# A nanobody against an archaeal lipoyl-binding domain-containing protein

Target sequence: MQIEEFEFPEDRYYLKNHAWLKQSNDSIQVGITSLGESLSKGIVHIDLPDPGDVIEAGDILIAYETIKAVSQITLPFNSIVAEVNEILWETPNKINENSYETWIVSVKGEPSHYMKVDEACTYYKELIKKERNRYTQ

Starting nanobody (VHH): QVQLQESGGGLVQAGGSLRLSCAASGSIFIFNVMGWYRQAPGKQRELVAVINKKRAIYADSVKGRFTISRDNAKNTVYLQMDSLRPEDTAVYYCNALYLGDGLEEYWGQGTQVTVSS

Backbone model:
């Protein structure tokens, strides 16, 4: 499904913080949407958790830096870090190149408070409108 | 071959307490994460509590009432359940994660906890 120039694949779930969640075997892959990475203007550094970390809902799972800002991803559910995508230590810009193919961490948990693609598209369409109104004023 | 065996479930009155135990057999390694999940009839399985060597985390519904602990020498995890409520009624499953060459996950068969009003 697509909103303007931004694609939202139908094979995964979405959070309101620009994260996507995709079930993979018995874990959940976490990444950044194409809209989210476009707002980041090139990622130069990413802080990954360690496998085996237990992460409380709302705590920082991923922190990443662009030239302008530090951003973070949290999950709205408790999780355990299963794997981290270690290539991102040296090449974090792979997220910008192909955000839906570049998972960042995988976690164990029972996902909640996520959006399916239709709800995600509705939410982000309104977010894009709000952002453009701010810039055109 | 690794097996997880839960014990300590049963029937208890609301306000009462139970202590669940889960012992791992068939393994000499220490698990990186151990925990408890529960599933009530007609509901999805939910995380209750998990513990690694740094900290424990709890579902909001059990914070302040449940305490997870582990004994690495016995390869055993415990769940002390106090101030039990009828909504705590569920099958409780032990879970363990080992980070060897890859992630290995193990589940127990579950133990029934029933809290009567």
């Amino acid at each position: 499904m697509q909103i303007e120039e931004f694609e939202f694949p139908e094979d995964r779930y979405y959070l309101k913080n620009h994260a996507w969640l995709k079930q993979s075997n018995d874990s959940i892959q976490v990444g950044i949407t194409s809209l989210g990475e476009s707002l980041s203007k090139g990622i130069v550094h990413i802080d990954l958790p360690d496998p085996g970390d237990v992460i409380e809902a709302g705590d920082i799972l991923i922190a990443y830096e662009t030239i302008k800002a530090v951003s973070q991803i949290t999950l709205p559910f408790n999780s355990i870090v299963a794997e981290v995508n270690e290539i991102l230590w040296e090449t974090p810009n792979k997220i910008n190149e192909n955000s839906y193919e570049t998972w960042i961490v995988s976690v164990k948990g029972e996902p909640s408070h996520y959006m399916k693609v239709d709800e995600a598209c509705t939410y982000y369409k309104e977010l894009i409108k709000k952002e453009r109104n701010r810039y055109t004023q | 071959q690794v097996q997880l065996q839960e014990s300590g479930g049963g029937l208890v009155q609301a306000g009462g307490s139970l202590r669940l135990s889960c012992a791992a057999s068939g393994s000499i390694f220490i698990f990186n994460v151990m925990g408890w999940y529960r599933q009530a009839p007609g509901k999805q399985r939910e995380l209750v509590a998990v513990i690694n060597k740094k900290r424990a985390i709890y579902a909001d519904s059990v914070k302040g009432r449940f305490t997870i602990s582990r004994d690495n020498a016995k390869n055993t995890v415990y769940l002390q359940m106090d101030s039990l409520r009828p909504e705590d009624t569920a099958v409780y499953y032990c879970n363990a994660l080992y980070l060897g060459d890859g992630l290995e996950e193990y589940w127990g068969q579950g133990t029934q906890v029933t809290v009567s009003s």

The site on this lipoyl-binding domain-containing protein combines strand residues Gly52, Asp53, Val54, Ile80, Val81, Ala82 and Lys108 with loop residues Asp26, Pro51, Glu56, Asp59, Asn78, Gly109 and Glu110. Numbering is sequential along each chain, without an antibody scheme.

All structures and binding effects described here are computed rather than measured. Every replacement is in the nanobody, and each mutant is compared with the parent, the best design so far.

## Contacts from CDR3 and CDR2

In CDR3, Leu97 rests against target Ile80 and Lys108, and Leu99 against target Pro51. What does Leu97Phe + Leu99Met do?

Prediction: The pair is expected to reduce affinity sharply, and no reliable complex emerges. The rigid ring may fit poorly at position 97, or methionine may suit Pro51 less well, but the two effects cannot be separated.

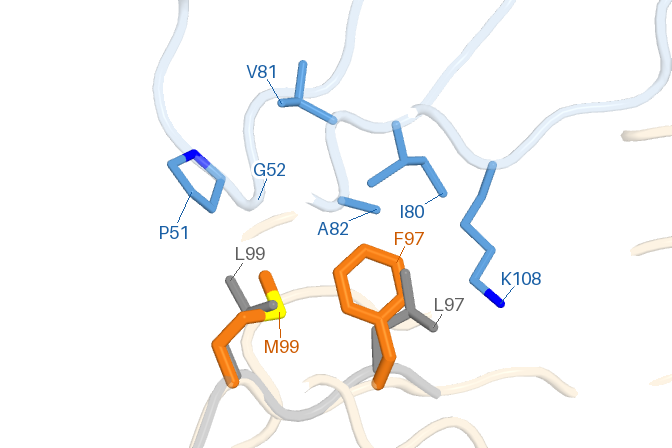
Leu97Phe + Leu99Met overlaid on the parent's pose near target Pro51, Ile80 and Lys108, with old side chains gray, new ones orange and target residues blue. Throughout, dashed lines are the polar contacts of just the one model drawn; the text goes by what most predictions agree on, which may be fewer bonds.

In CDR2, Ile57 touches target Val54, Glu56 and Asn78, while Tyr58 makes a backbone hydrogen bond to Asn78. How does Ile57Asn + Tyr58Ser fare?

Prediction: It is predicted to be strongly deleterious, leaving the binding mode uncertain. Serine can still make a backbone bond, so the cause may be a polar amide beside Val54 or the loss of structural support from the tyrosine ring.

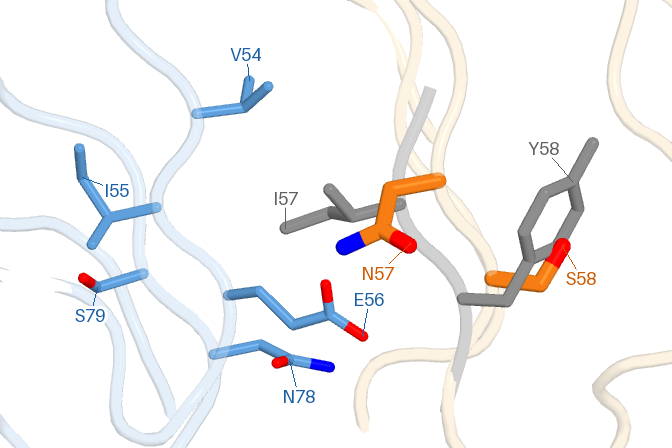
Ile57Asn + Tyr58Ser overlaid on the parent's pose, with target Val54, Glu56 and Asn78.

Glu105 in CDR3 lies against target Lys108 and forms a salt bridge with it, but also sits near the like-charged target Asp26. What follows from Glu105Ala?

Prediction: Affinity is expected to fall steeply, and the mutant cannot be placed with confidence. The pairing with Lys108 is probably worth more than relief from repulsion by Asp26.

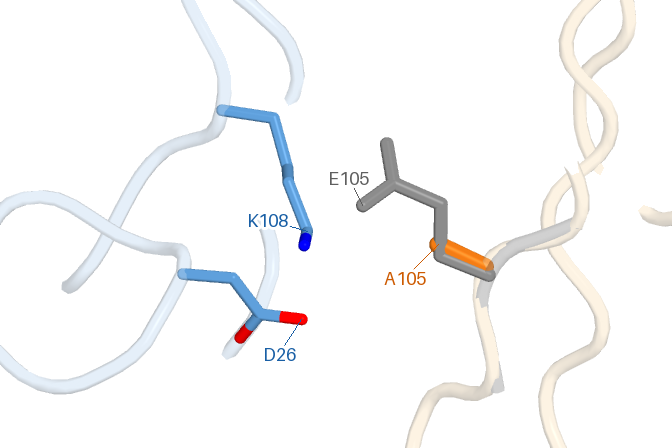
Glu105Ala overlaid on the parent's pose, with target Asp26 and Lys108.

## CDR2 around target Val54

The parent still has Ile57 against target Val54, Glu56 and Asn78. What is the effect of Ile57Glu?

Prediction: This replacement is predicted to be highly deleterious, with no dependable pose. A carboxylate here would probably be repelled by Glu56 and poorly hydrated beside Val54.

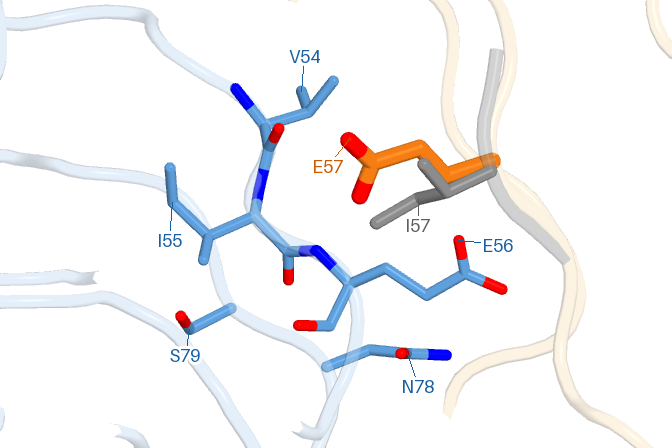
Ile57Glu overlaid on the parent's pose, with target Val54, Glu56 and Asn78.

Nanobody Asn52 hydrogen-bonds to the backbone of target Gly52 and leans on target Val54. How does Asn52Leu compare?

Prediction: A large loss of affinity is expected, and the model settles on no clear complex. Leucine is close to asparagine in size but has no amide, so it probably leaves the target's backbone without its partner.

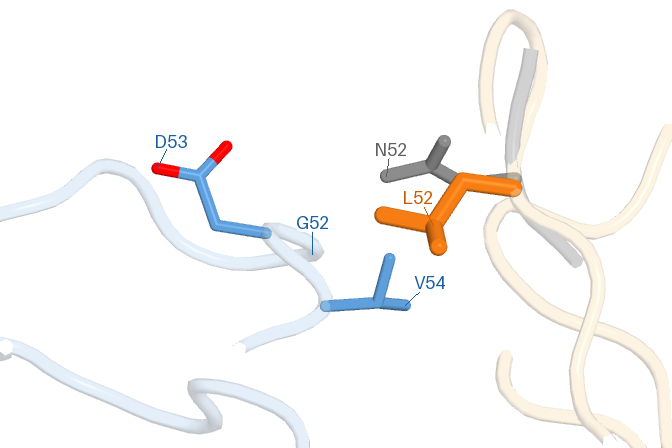
Asn52Leu overlaid on the parent's pose, with target Gly52, Asp53 and Val54.

Nanobody Val50 nestles against target Val54 and Ile80. What happens with Val50Ser?

Prediction: Serine is predicted to be very deleterious, and the docking becomes uncertain. A small hydroxyl-bearing side chain likely fills less of the space between these hydrophobic residues and finds no polar partner in their side chains.

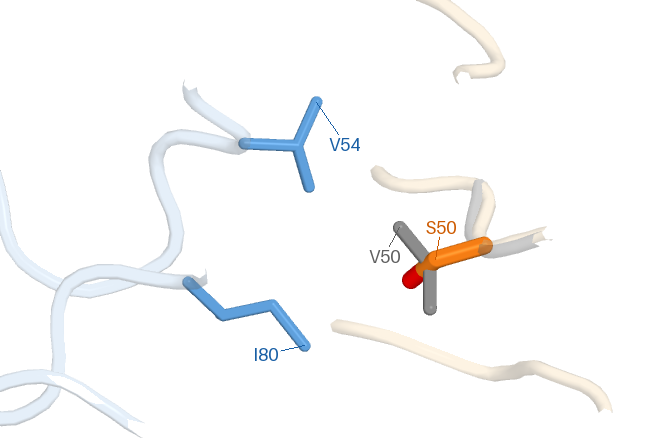
Val50Ser overlaid on the parent's pose, with target Val54 and Ile80.

Nanobody Arg55 lies along target Val54 and forms salt bridges with target Glu56 and Asp59. What does Arg55Gly do?

Prediction: It is expected to reduce affinity greatly, and no trustworthy pose results. Glycine offers neither a charge for the acidic loop nor a chain to cover Val54, and its flexibility may also loosen CDR2.

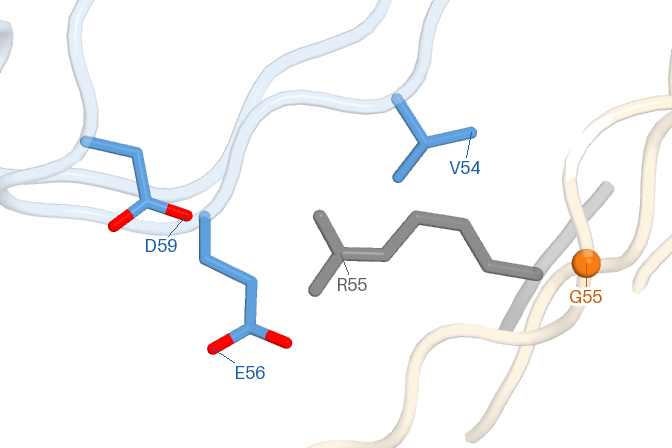
Arg55Gly, with target Val54, Glu56 and Asp59.

Nanobody Val50 contacts target Val54 and Ile80, while Asn52 touches Val54 and bonds to the target's Gly52 backbone. How does Val50Tyr + Asn52Trp fare?

Prediction: Together they are predicted to be severely deleterious, with the interface unresolved. Two large rings may overcrowd this surface, and the asparagine amide is gone too. Neither replacement can be singled out.

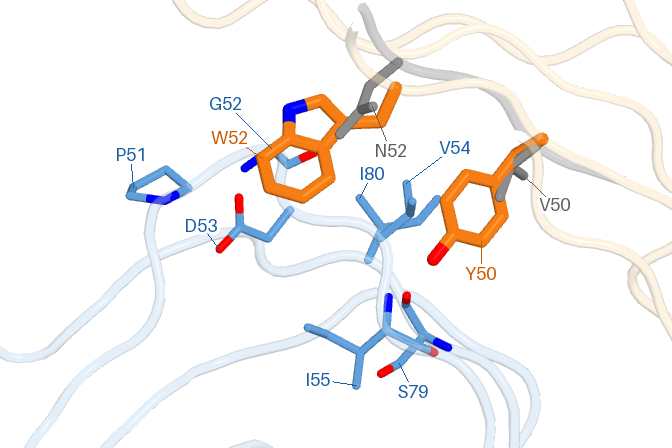
Val50Tyr + Asn52Trp overlaid on the parent's pose, with target Gly52, Val54 and Ile80.

## Around target Asn78 and Lys108

Tyr58 bonds through its backbone to target Asn78, and Glu105 pairs with target Lys108. What is expected of Tyr58Asn + Glu105Ser?

Prediction: The mutant is expected to lose much of its affinity and has no convincing pose. Removing the salt bridge could be enough, as Glu105Ala suggests, so this says little about position 58.

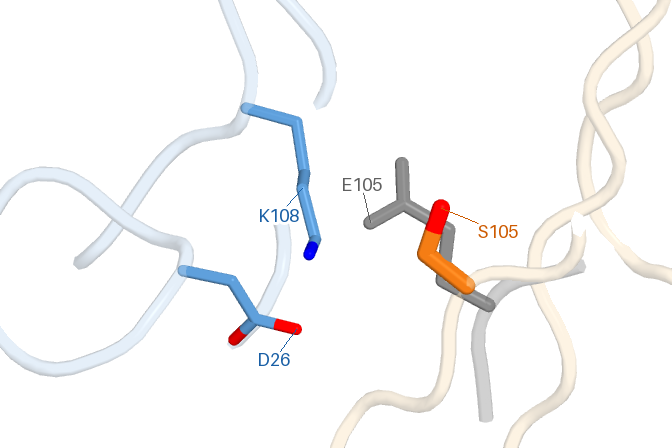
The Glu105Ser replacement of this mutant overlaid on the parent's pose, with target Asp26 and Lys108.

Leu97 touches target Ile80 and Lys108. What results from Leu97Asp?

Prediction: Aspartate is predicted to be strongly deleterious, and the complex is no longer well defined. Although a lysine is nearby, placing a charge against Ile80 and giving up leucine's hydrophobic fit probably cost more than any attraction returns.

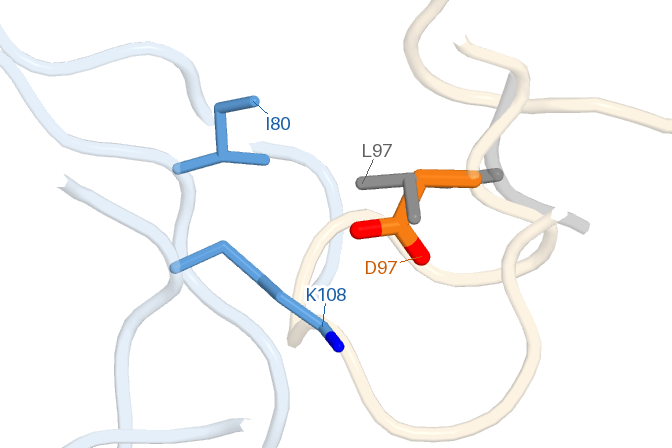
Leu97Asp overlaid on the parent's pose, with target Ile80 and Lys108.

Glu105 sits near target Asp26 and is salt-bridged to target Lys108. How does Glu105Gln compare?

Prediction: Glutamine is expected to reduce affinity markedly, with no reliable placement. Because it keeps nearly the same shape, the negative charge appears to be what matters, consistent with the alanine and serine mutants.

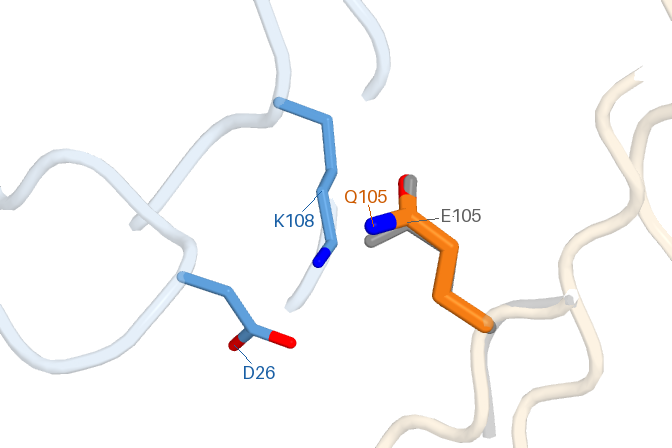
Glu105Gln overlaid on the parent's pose, with target Asp26 and Lys108.

## The target's Pro51–Asp59 segment and its neighbors

Nanobody Arg55 contacts target Val54, Glu56 and Asp59, and Leu99 touches target Pro51. What does Arg55Lys + Leu99Phe do?

Prediction: The pair is expected to enhance affinity, and this mutant becomes the parent. Lys55 keeps the Val54 contact and the Asp59 salt bridge, though not the one to Glu56. Phe99 covers target Pro51, Gly52 and Ala82, while nanobody Leu103 loses its contact with Ala82. The ring's wider reach is a plausible source of the gain, but neither replacement is tested alone.

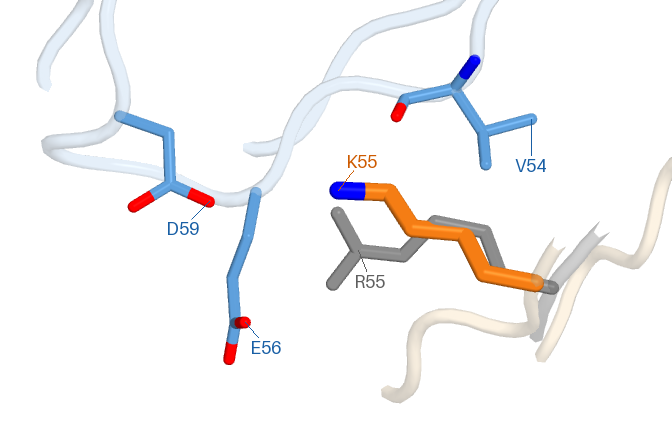
The Arg55Lys replacement of this mutant, with target Val54, Glu56 and Asp59.

Nanobody Ala59, in CDR2, only grazes target Asn78. What is the effect of Ala59Leu?

Prediction: Leucine is predicted to be beneficial and is carried forward. It too only brushes Asn78, so its own contacts do not explain the gain.

Elsewhere, nanobody Arg45 now meets target Glu110, Leu47 meets Asn78, and Leu103 returns to Ala82. Lost are Leu47's backbone hydrogen bond to Glu110, Lys55's salt bridge to Asp59 and Leu97's contact with Lys108. The nanobody may be settling into a slightly different position.

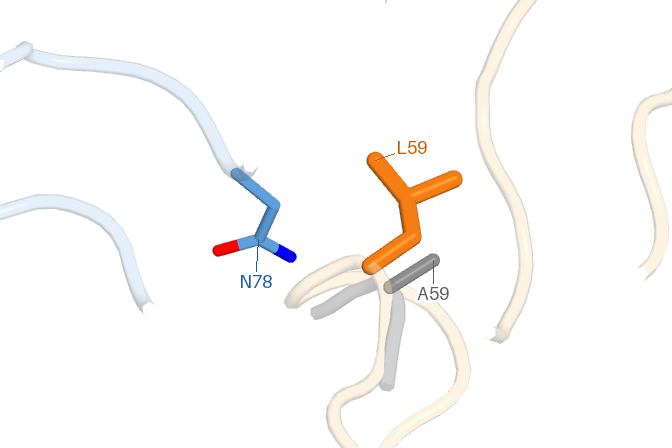
Ala59Leu, with target Asn78.

In this parent, Ile57 still touches target Val54, Glu56 and Asn78. What follows from Ile57Ala?

Prediction: Enhanced affinity is expected, making this the new parent. Ala57 contacts only Asn78. Nanobody Lys55 gains salt bridges to both target Glu56 and Asp59, while nanobody Lys63 loses its bridge to Glu56. A methyl group may make room for Lys55 without adding the polarity of asparagine or glutamate, although those were tried in an earlier parent.

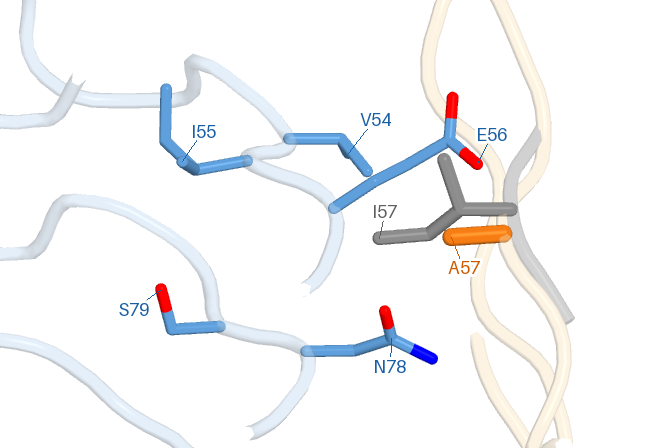
Ile57Ala, with target Val54, Glu56 and Asn78.

Nanobody Val50 sits on target Val54 and Ile80, and Asn52 touches Val54 and bonds to the target's Gly52 backbone. How does Val50Ile + Asn52Ile fare?

Prediction: The combination is predicted to be highly deleterious and yields no credible complex. Losing the amide could account for this, as with Asn52Leu, so whether position 50 accepts isoleucine remains open.

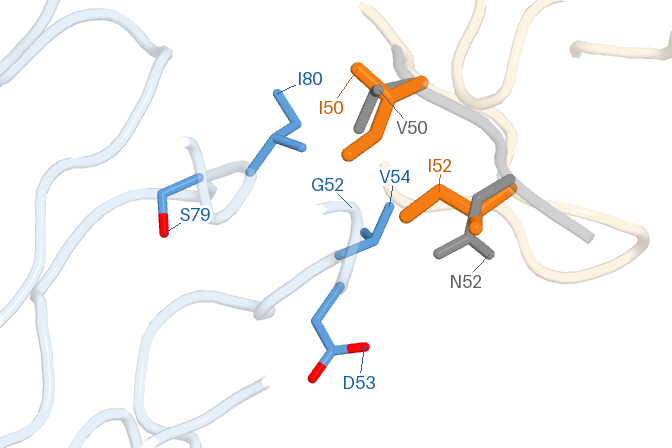
Val50Ile + Asn52Ile overlaid on the parent's pose, with target Gly52, Val54 and Ile80.

Phe99 covers target Pro51, Gly52 and Ala82. What does Phe99Tyr do?

Prediction: The replacement is predicted to be about neutral, so the parent keeps phenylalanine. Tyr99 holds the same contacts and adds hydrogen bonds to the backbone of target Gly52 and Val81. These may only repay the cost of removing water from the hydroxyl.

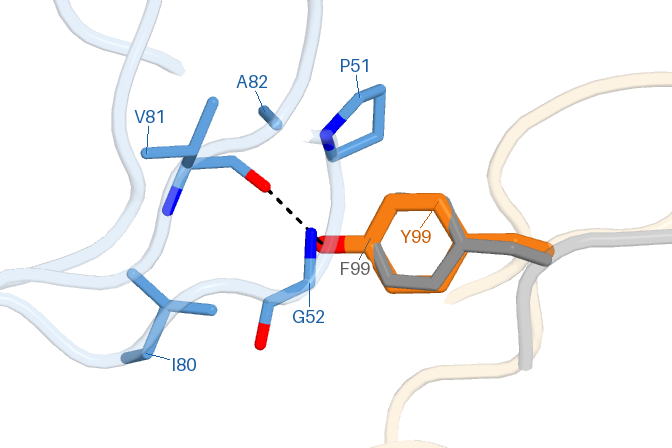
Phe99Tyr, with target Pro51, Gly52, Val81 and Ala82.

## The whole interface

The best design carries Arg55Lys + Ile57Ala + Ala59Leu + Leu99Phe. Its interface is modelled with confidence, and it is predicted to bind far better than the starting nanobody.

Final nanobody: QVQLQESGGGLVQAGGSLRLSCAASGSIFIFNVMGWYRQAPGKQRELVAVINKKKAAYLDSVKGRFTISRDNAKNTVYLQMDSLRPEDTAVYYCNALYFGDGLEEYWGQGTQVTVSS

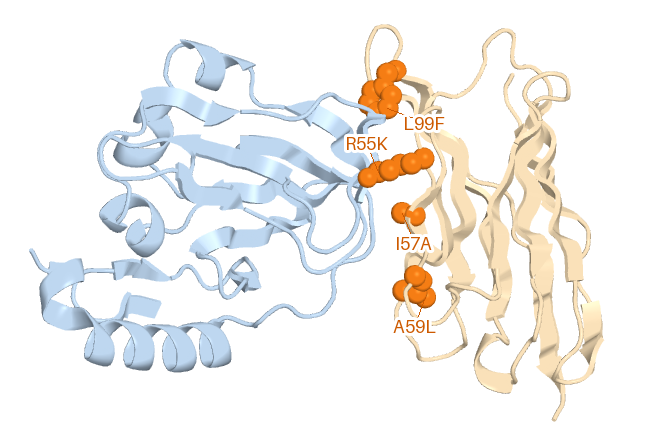
The final complex, with the target pale blue, the nanobody pale orange and side chains that differ from the start as orange spheres.

The predictions favor a closely fitted hydrophobic center. Nanobody Val50 and Leu97, alongside Val33, cover target Ile80, and Val50 also meets Val54. Asn52 supplies an amide for the target's Gly52 backbone. At position 99, phenylalanine and tyrosine do about equally well over target Pro51, Gly52 and Ala82.

Around this center, the predictions favor complementary charges: a positive side chain at nanobody position 55 for target Glu56 and Asp59, and glutamate at 105 for target Lys108. Near target Asn78, they prefer a small nonpolar residue at 57 and, for less clear reasons, leucine at 59.

They disfavor removing either charge, replacing Asn52 with a hydrophobic residue, putting serine at 50, or placing an acid at 57 or 97. Large rings at 50, 52 and 97 and replacements of Tyr58 also call for caution, though these are tested only in combination with other changes.